# Nanobody design against soluble cytochrome b562

The target is soluble cytochrome b562 from Bowmanella: MCNKWLKQGLCAVLMVSATSALADARPDHYQGQQADSLEQAMTNLVSYNAKLKTVLAKSSLSLEDMAHIHELTYSLENALQRLDVELDSLAATLEEVHIGSEKAQSEQVKSQGQKYLKHAETLLQSGR

The starting nanobody, numbered sequentially rather than by an antibody scheme, is: EVQLVESGGGLVQAGGSLRLSCVASGISIEGKNLAWYRQPPGNERDWVATIDIWGTDYADSVKGRFTVSRDNAKNTLYLQMNSLEPEDTATYYCWDARNKIWGQGTLVTVSS

A model of the two together, with the target as the first chain:
Amino acid sequence: MCNKWLKQGLCAVLMVSATSALADARPDHYQGQQADSLEQAMTNLVSYNAKLKTVLAKSSLSLEDMAHIHELTYSLENALQRLDVELDSLAATLEEVHIGSEKAQSEQVKSQGQKYLKHAETLLQSGR
Amino acid sequence: EVQLVESGGGLVQAGGSLRLSCVASGISIEGKNLAWYRQPPGNERDWVATIDIWGTDYADSVKGRFTVSRDNAKNTLYLQMNSLEPEDTATYYCWDARNKIWGQGTLVTVSS
């Protein structure tokens, strides 16, 4: 059920099992919703968490519910992976401000400080 | 172990061009914050340019003449330097902010 095993099983099934003009009723390999920015990642977390919350609120979970949750986790994983990259970049930018301030590099401190604030503000506002 | 190795430095006439390389090992540079610095003879190390997931930034003295880029397949950061001036003479270093690692530097000499 992990992404590694799903990819391997899906590739094999796709190449051998597809025999007819009946459209594949499910994606060949479900990838979930992508997130190409911090803002998109935060938006996706909010929307897909709301969907997950709705399914988890049921008193019991059917096999259909399990399949739906499984698909939701791909979109949530994509959003979290983007957030991880964005936070790493924020930390790196802050380190440039740190080292630039120690070495009195005014242009670097101003450039990277403003960049840090811009992207950090996006994170804080999106979390509302 | 994370290492950064610069190359491509040398002697060039004013108005000329040079491309510096910084080959990384021990990390993938894709999506990373990397910077170029330079240290003129007898002076402190100065910031030149930064590349990250959001784009590129340059010191005013090099804007329009220098371009930072990367080739993820070669795990290499580049600095294209055009319209070189004698004031660009320095040892050039690449920097990885997250790992706090400097390269060894490559010397660029611009003769007038």

Every structure and binding outcome here comes from prediction, not measurement.

## Trial 1

The replacement is R to K at binder position 98, in CDR3. The arginine forms a salt bridge with target D88 and rests against A91 and A92. The change is predicted to be tolerated, and the starting design remains the running best, since only improvements are carried forward. Lysine keeps the bridge but leaves the alanines, which suggests those contacts are dispensable.

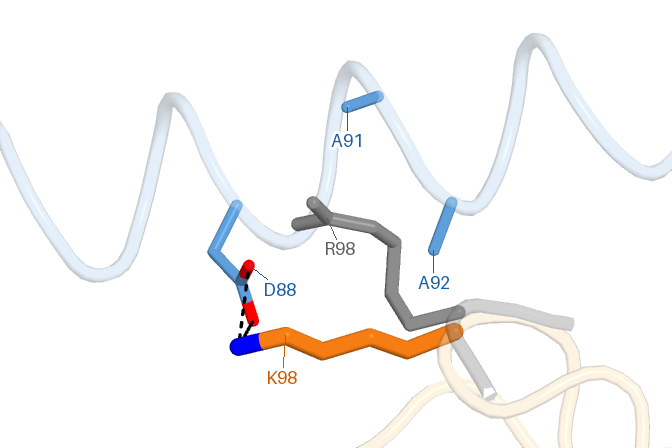
R to K at position 98 beside target D88, A91 and A92, with the old side chain gray, the new one orange and target residues blue. Dashes in these pictures mark polar contacts in a single prediction; only those that persist from model to model count as bonds in the text.

## Trial 2

CDR2 takes T to H at position 50 and D to S at position 57. T50 hydrogen-bonds to target E96 and touches Q112, while D57 hydrogen-bonds to target Q112 and pairs with K115. The predicted effect is negative. No reliable pose emerges, so crowding by histidine and the loss of a charge pair are only possible explanations.

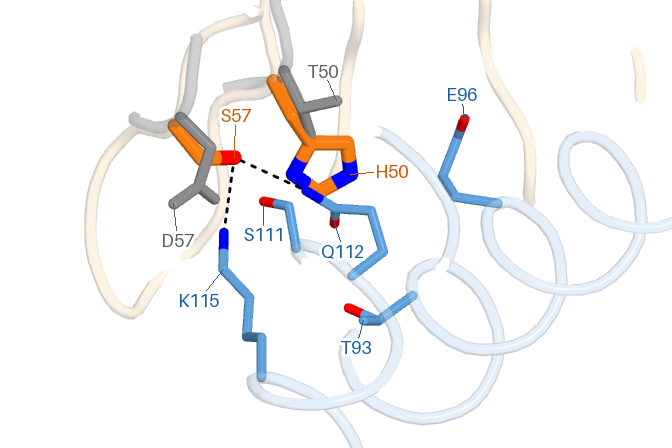
T to H at 50 and D to S at 57, with target E96, Q112 and K115.

## Trial 3

W to Y at position 54 accompanies D to K at position 57, a partner of target K115. W54 hydrogen-bonds to target E86 and H119 and lies against S89, L90 and K115. The pair is predicted to be severely damaging. The variant cannot be placed with confidence, but the new lysine may repel target K115 while the smaller ring covers less surface.

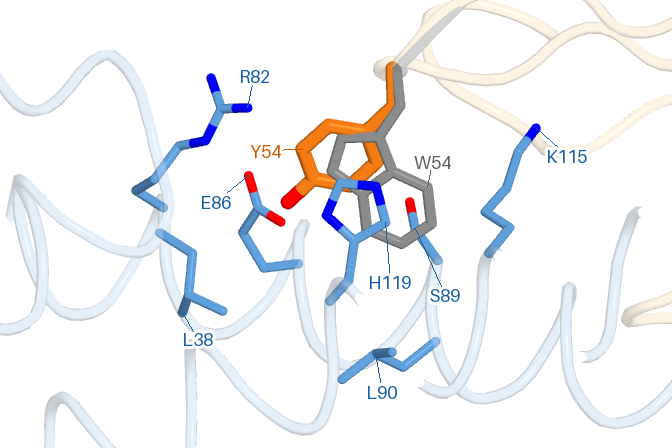
W to Y at 54, overlaid on the earlier pose, with target E86, K115 and H119.

## Trial 4

The replacements are I to Y at position 53 and W to S at position 54. I53 sits against target V85, E86 and S89, adjoining the tryptophan's patch. The predicted effect is strongly negative. No dependable pose results, although serine plausibly leaves a gap and tyrosine may fit poorly.

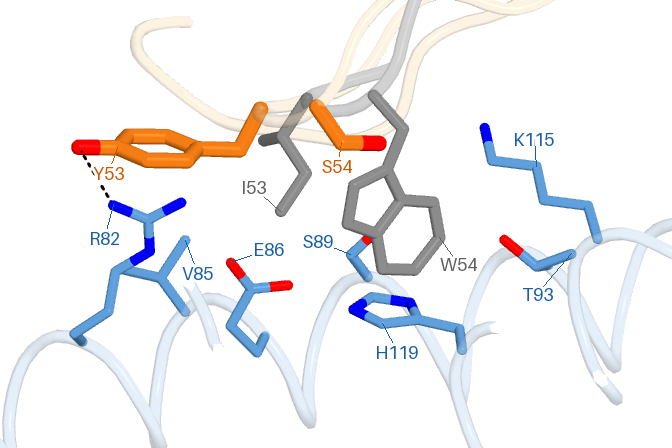
I to Y at 53 and W to S at 54, with target V85, E86, S89 and H119.

## Trial 5

D to N at position 57 neutralizes the side chain facing target Q112 and K115. This is predicted to be tolerated. Asparagine hydrogen-bonds to target S111, Q112 and K115, which probably compensates for the missing salt bridge.

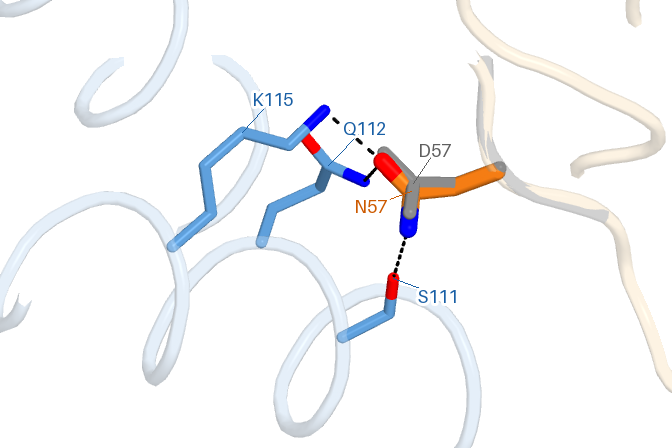
D to N at 57, with target S111, Q112 and K115.

## Trial 6

A to L at position 97 enlarges a CDR3 residue touching target A92 and E95. The predicted effect is neutral. Leucine meets target E96 instead, apparently exchanging one patch for another of similar value.

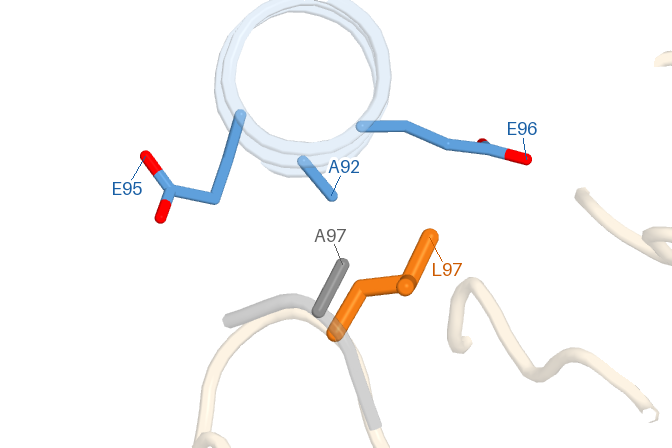
A to L at 97, with target A92, E95 and E96.

## Trial 7

T to G at position 50 joins D to E at position 57. Between them, the old residues reach target E96, Q112 and K115. The combination is predicted to be tolerated. Glutamate preserves the aspartate's bonds. Glycine makes no lasting contact, but binder Y37 and W95 now hydrogen-bond to target E96, perhaps covering for threonine.

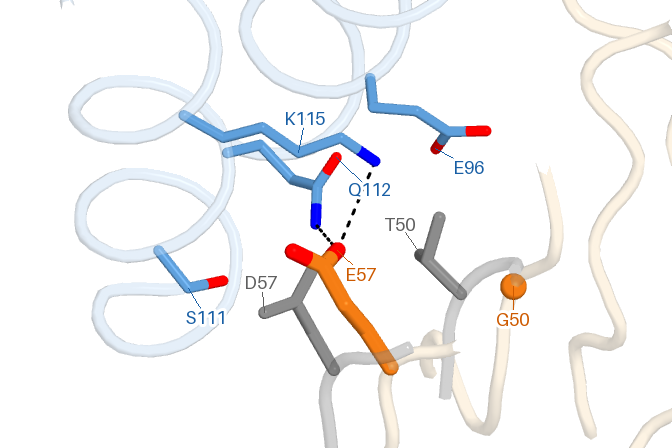
T to G at 50 and D to E at 57, with target E96, Q112 and K115.

## Trial 8

This trial makes D to N at both positions 52 and 57, where each aspartate forms a salt bridge with target K115. The predicted effect is negative. N52 touches target S89, while N57 bonds to target S111 and Q112. Because N57 alone is tolerated, the likely cost is losing D52, or leaving the lysine with no acidic partner.

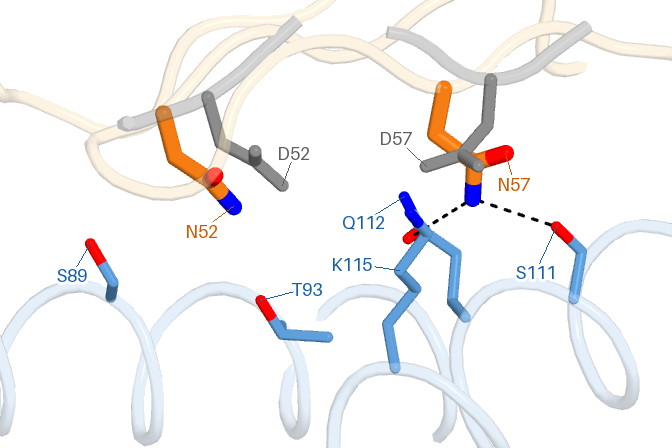
D to N at 52 and 57, with target S89, S111, Q112 and K115.

## Trial 9

W to F at position 54 comes with R to N at position 98. The tryptophan bonds to target E86 and H119, and the arginine to target D88. Together they are predicted to be tolerated. Those bonds disappear, but F54 still covers target S89, K115 and H119, and N98 touches target A92. Aromatic packing may suffice here, helped by new bonds from binder N33 to target S89 and T93.

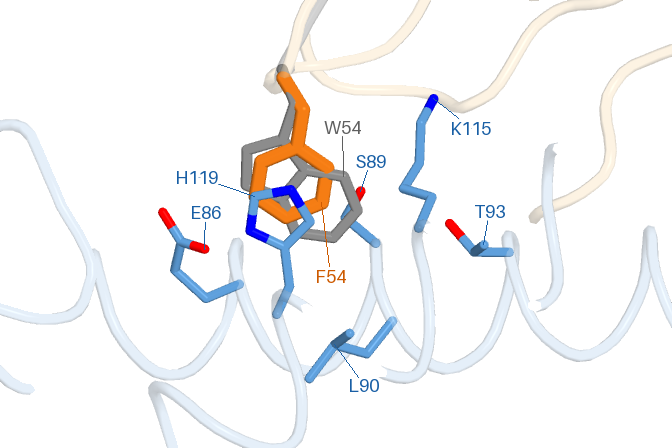
W to F at 54, with target E86, S89, K115 and H119.

## Trial 10

R to P at position 98 replaces the side chain spanning target D88, A91 and A92. The prediction is essentially unchanged. Proline holds no steady contact, while binder W95 settles against target E96 and I99. The bridge to target D88 therefore seems optional.

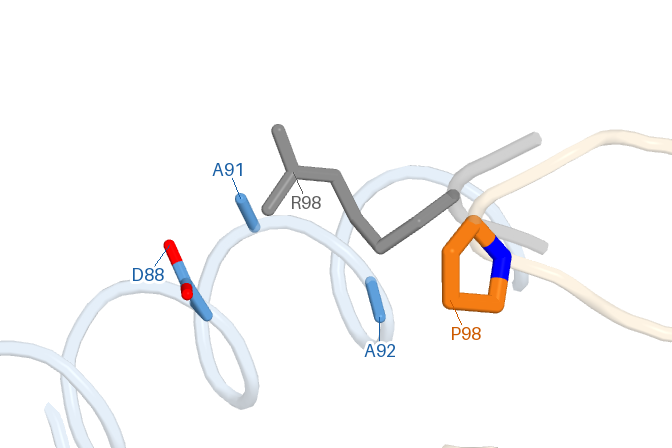
R to P at 98, with target D88, A91 and A92.

## Trial 11

A to V at position 59 alters a CDR2 residue that only grazes target E107. The replacement is predicted to be advantageous and enters the running best. Valine rests against that glutamate, probably filling spare room with its branched side chain. Nearby, binder Y37 and W95 take over from T50 in bonding to target E96, and W95 meets target I99.

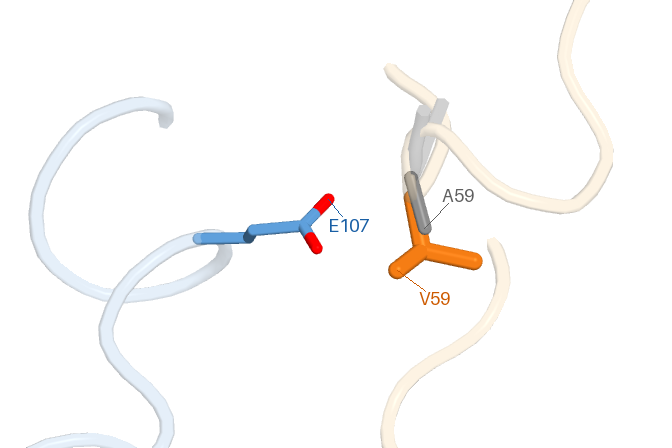
A to V at 59, with target E107.

## Trial 12

D to F at position 57 is paired with W to Y at position 95. D57 engages target Q112 and K115, and W95 engages target E96 and I99. The predicted effect is neutral, so neither is kept. F57 lies along target K115, while Y95 stays on target I99 and bonds to target E95. Contact with the lysine's hydrocarbon stem may offset the lost charge pair.

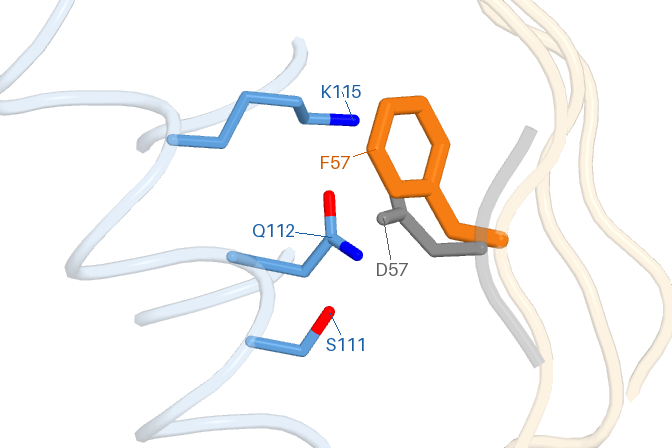
D to F at 57, with target S111, Q112 and K115.

## Trial 13

The replacements are N to V at position 33, in CDR1, and R to N at position 98. Both old residues touch target A92, and the arginine also reaches target D88 and A91. The predicted effect is positive, and both join the running best. V33 covers target S89 and A92, while N98 retains only the alanine contact. Earlier changes at 98 are neutral, so nonpolar packing by valine is a plausible cause, though it is not tested alone.

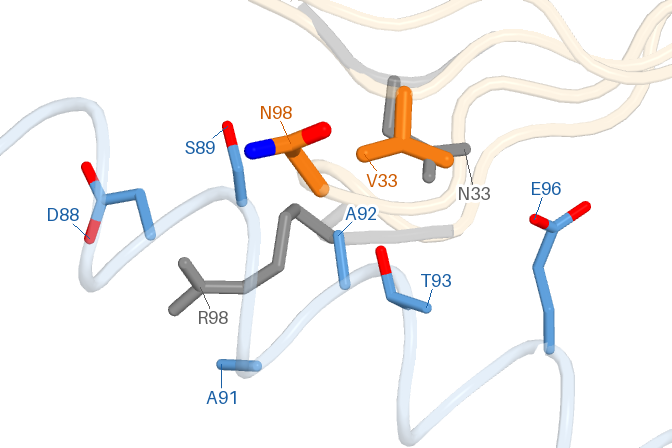
N to V at 33 and R to N at 98, with target D88, S89 and A92.

## Trial 14

E to R at position 30 accompanies N to R at position 98. E30 has no persistent target contact, and N98 touches target A92. This pair is predicted to be damaging. R98 regains its bridge to target D88 and R30 finds no steady partner, so the contacts do not explain the decline.

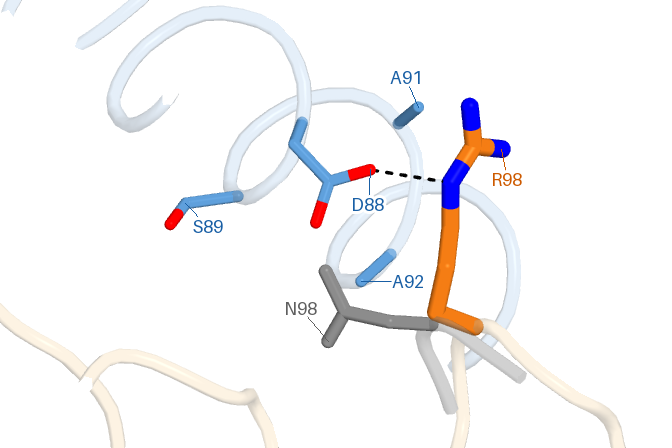
N to R at 98, with target D88 and A92.

## Trial 15

V to N at position 33 is combined with W to F at position 54. V33 touches target S89 and A92, while W54 spans target E86, S89, L90, K115 and H119. Here the predicted effect is negative. N33 hydrogen-bonds to target S89, T93 and E96, but F54 loses the tryptophan's bonds and some packing, and binder D52 sits near the like-charged target E96. The added polar contacts apparently fail to compensate, and neither replacement can be blamed alone.

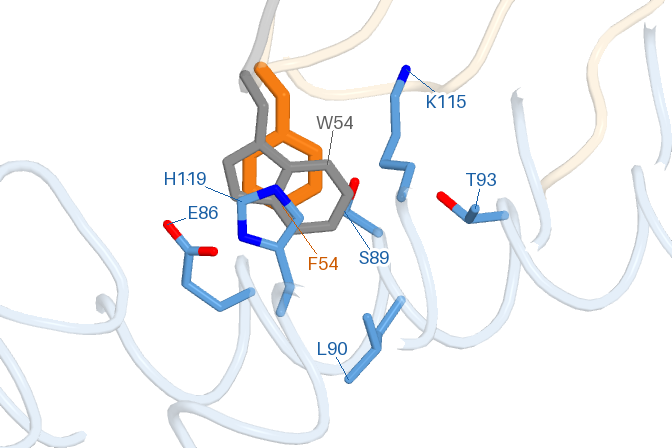
W to F at 54, with target E86, L90, K115 and H119.

## Trial 16

CDR3 takes W to Q at position 95 and A to Y at position 97. W95 rests on target I99, and A97 on target A92 and E96. The combination is predicted to be damaging. Y97 reaches target A91, A92 and E95, but Q95 disengages, and framework hydrogen bonds to target Q105 and Q108 give way to contacts with K103. Lost hydrophobic cover or a shifted binder could be responsible.

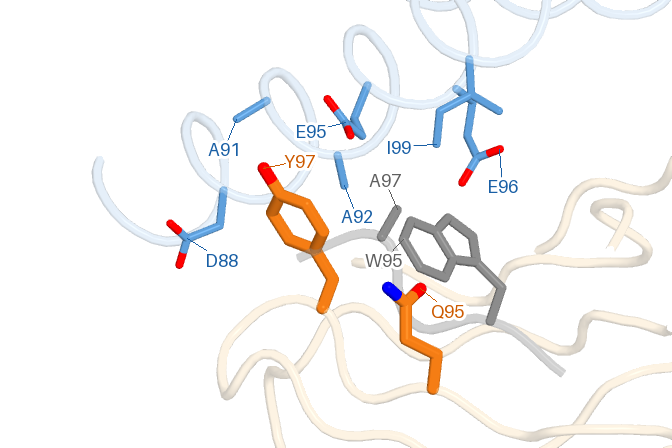
W to Q at 95 and A to Y at 97, with target A92, E95, E96 and I99.

## Trial 17

G to N at position 31 comes with G to D at position 55. G31 merely brushes target V85 and S89, and G55 scarcely reaches target K115. The pair is predicted to be advantageous and is kept. N31 rests against target V85, and D55 forms a salt bridge with target K115. Either the added packing or the added charge pairing may account for the gain.

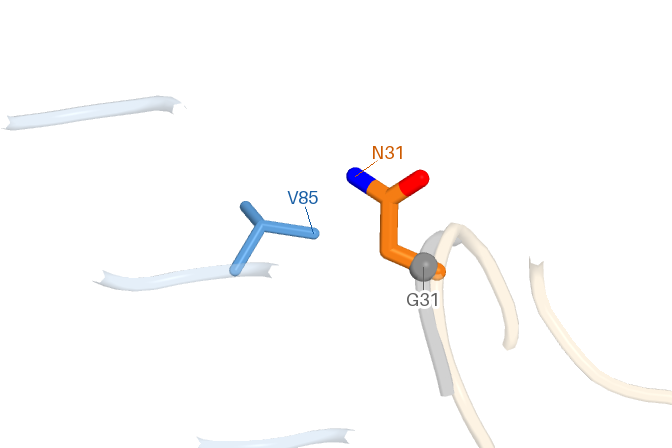
G to N at 31, with target V85.

## What this target wants

The overall best design carries N31, V33, D55, V59 and N98: EVQLVESGGGLVQAGGSLRLSCVASGISIENKVLAWYRQPPGNERDWVATIDIWDTDYVDSVKGRFTVSRDNAKNTLYLQMNSLEPEDTATYYCWDANNKIWGQGTLVTVSS

Its predicted binding is far better than that of the start, and its modelled interface is moderately confident.

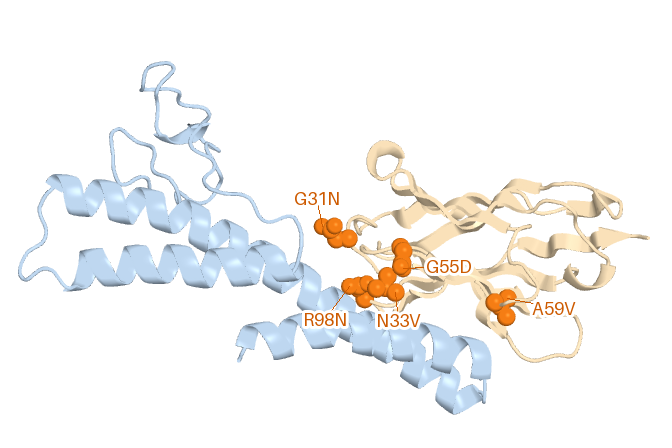
The final complex, with the target pale blue, the binder pale orange and side chains that differ from the start as orange spheres.

The predictions favor acidic side chains around target K115, supplied by binder positions 52, 55 and 57, although 57 accepts several alternatives. They favor a large aromatic at 54, with tryptophan the safest choice, beside I53. Compact nonpolar residues appear to suit 33 and 59, and asparagine at 31 adds contact with target V85. Binder W95 and Y37 cover target E96 and I99, while framework D46 and W47 hold target Q105.

Position 98 is permissive, and a salt bridge there brings no evident predicted benefit. The predictions disfavor neutralizing 52 and 57 together. They also warn against serine at 54, lysine at 57, histidine at 50 and glutamine at 95, though each is tested only alongside another replacement.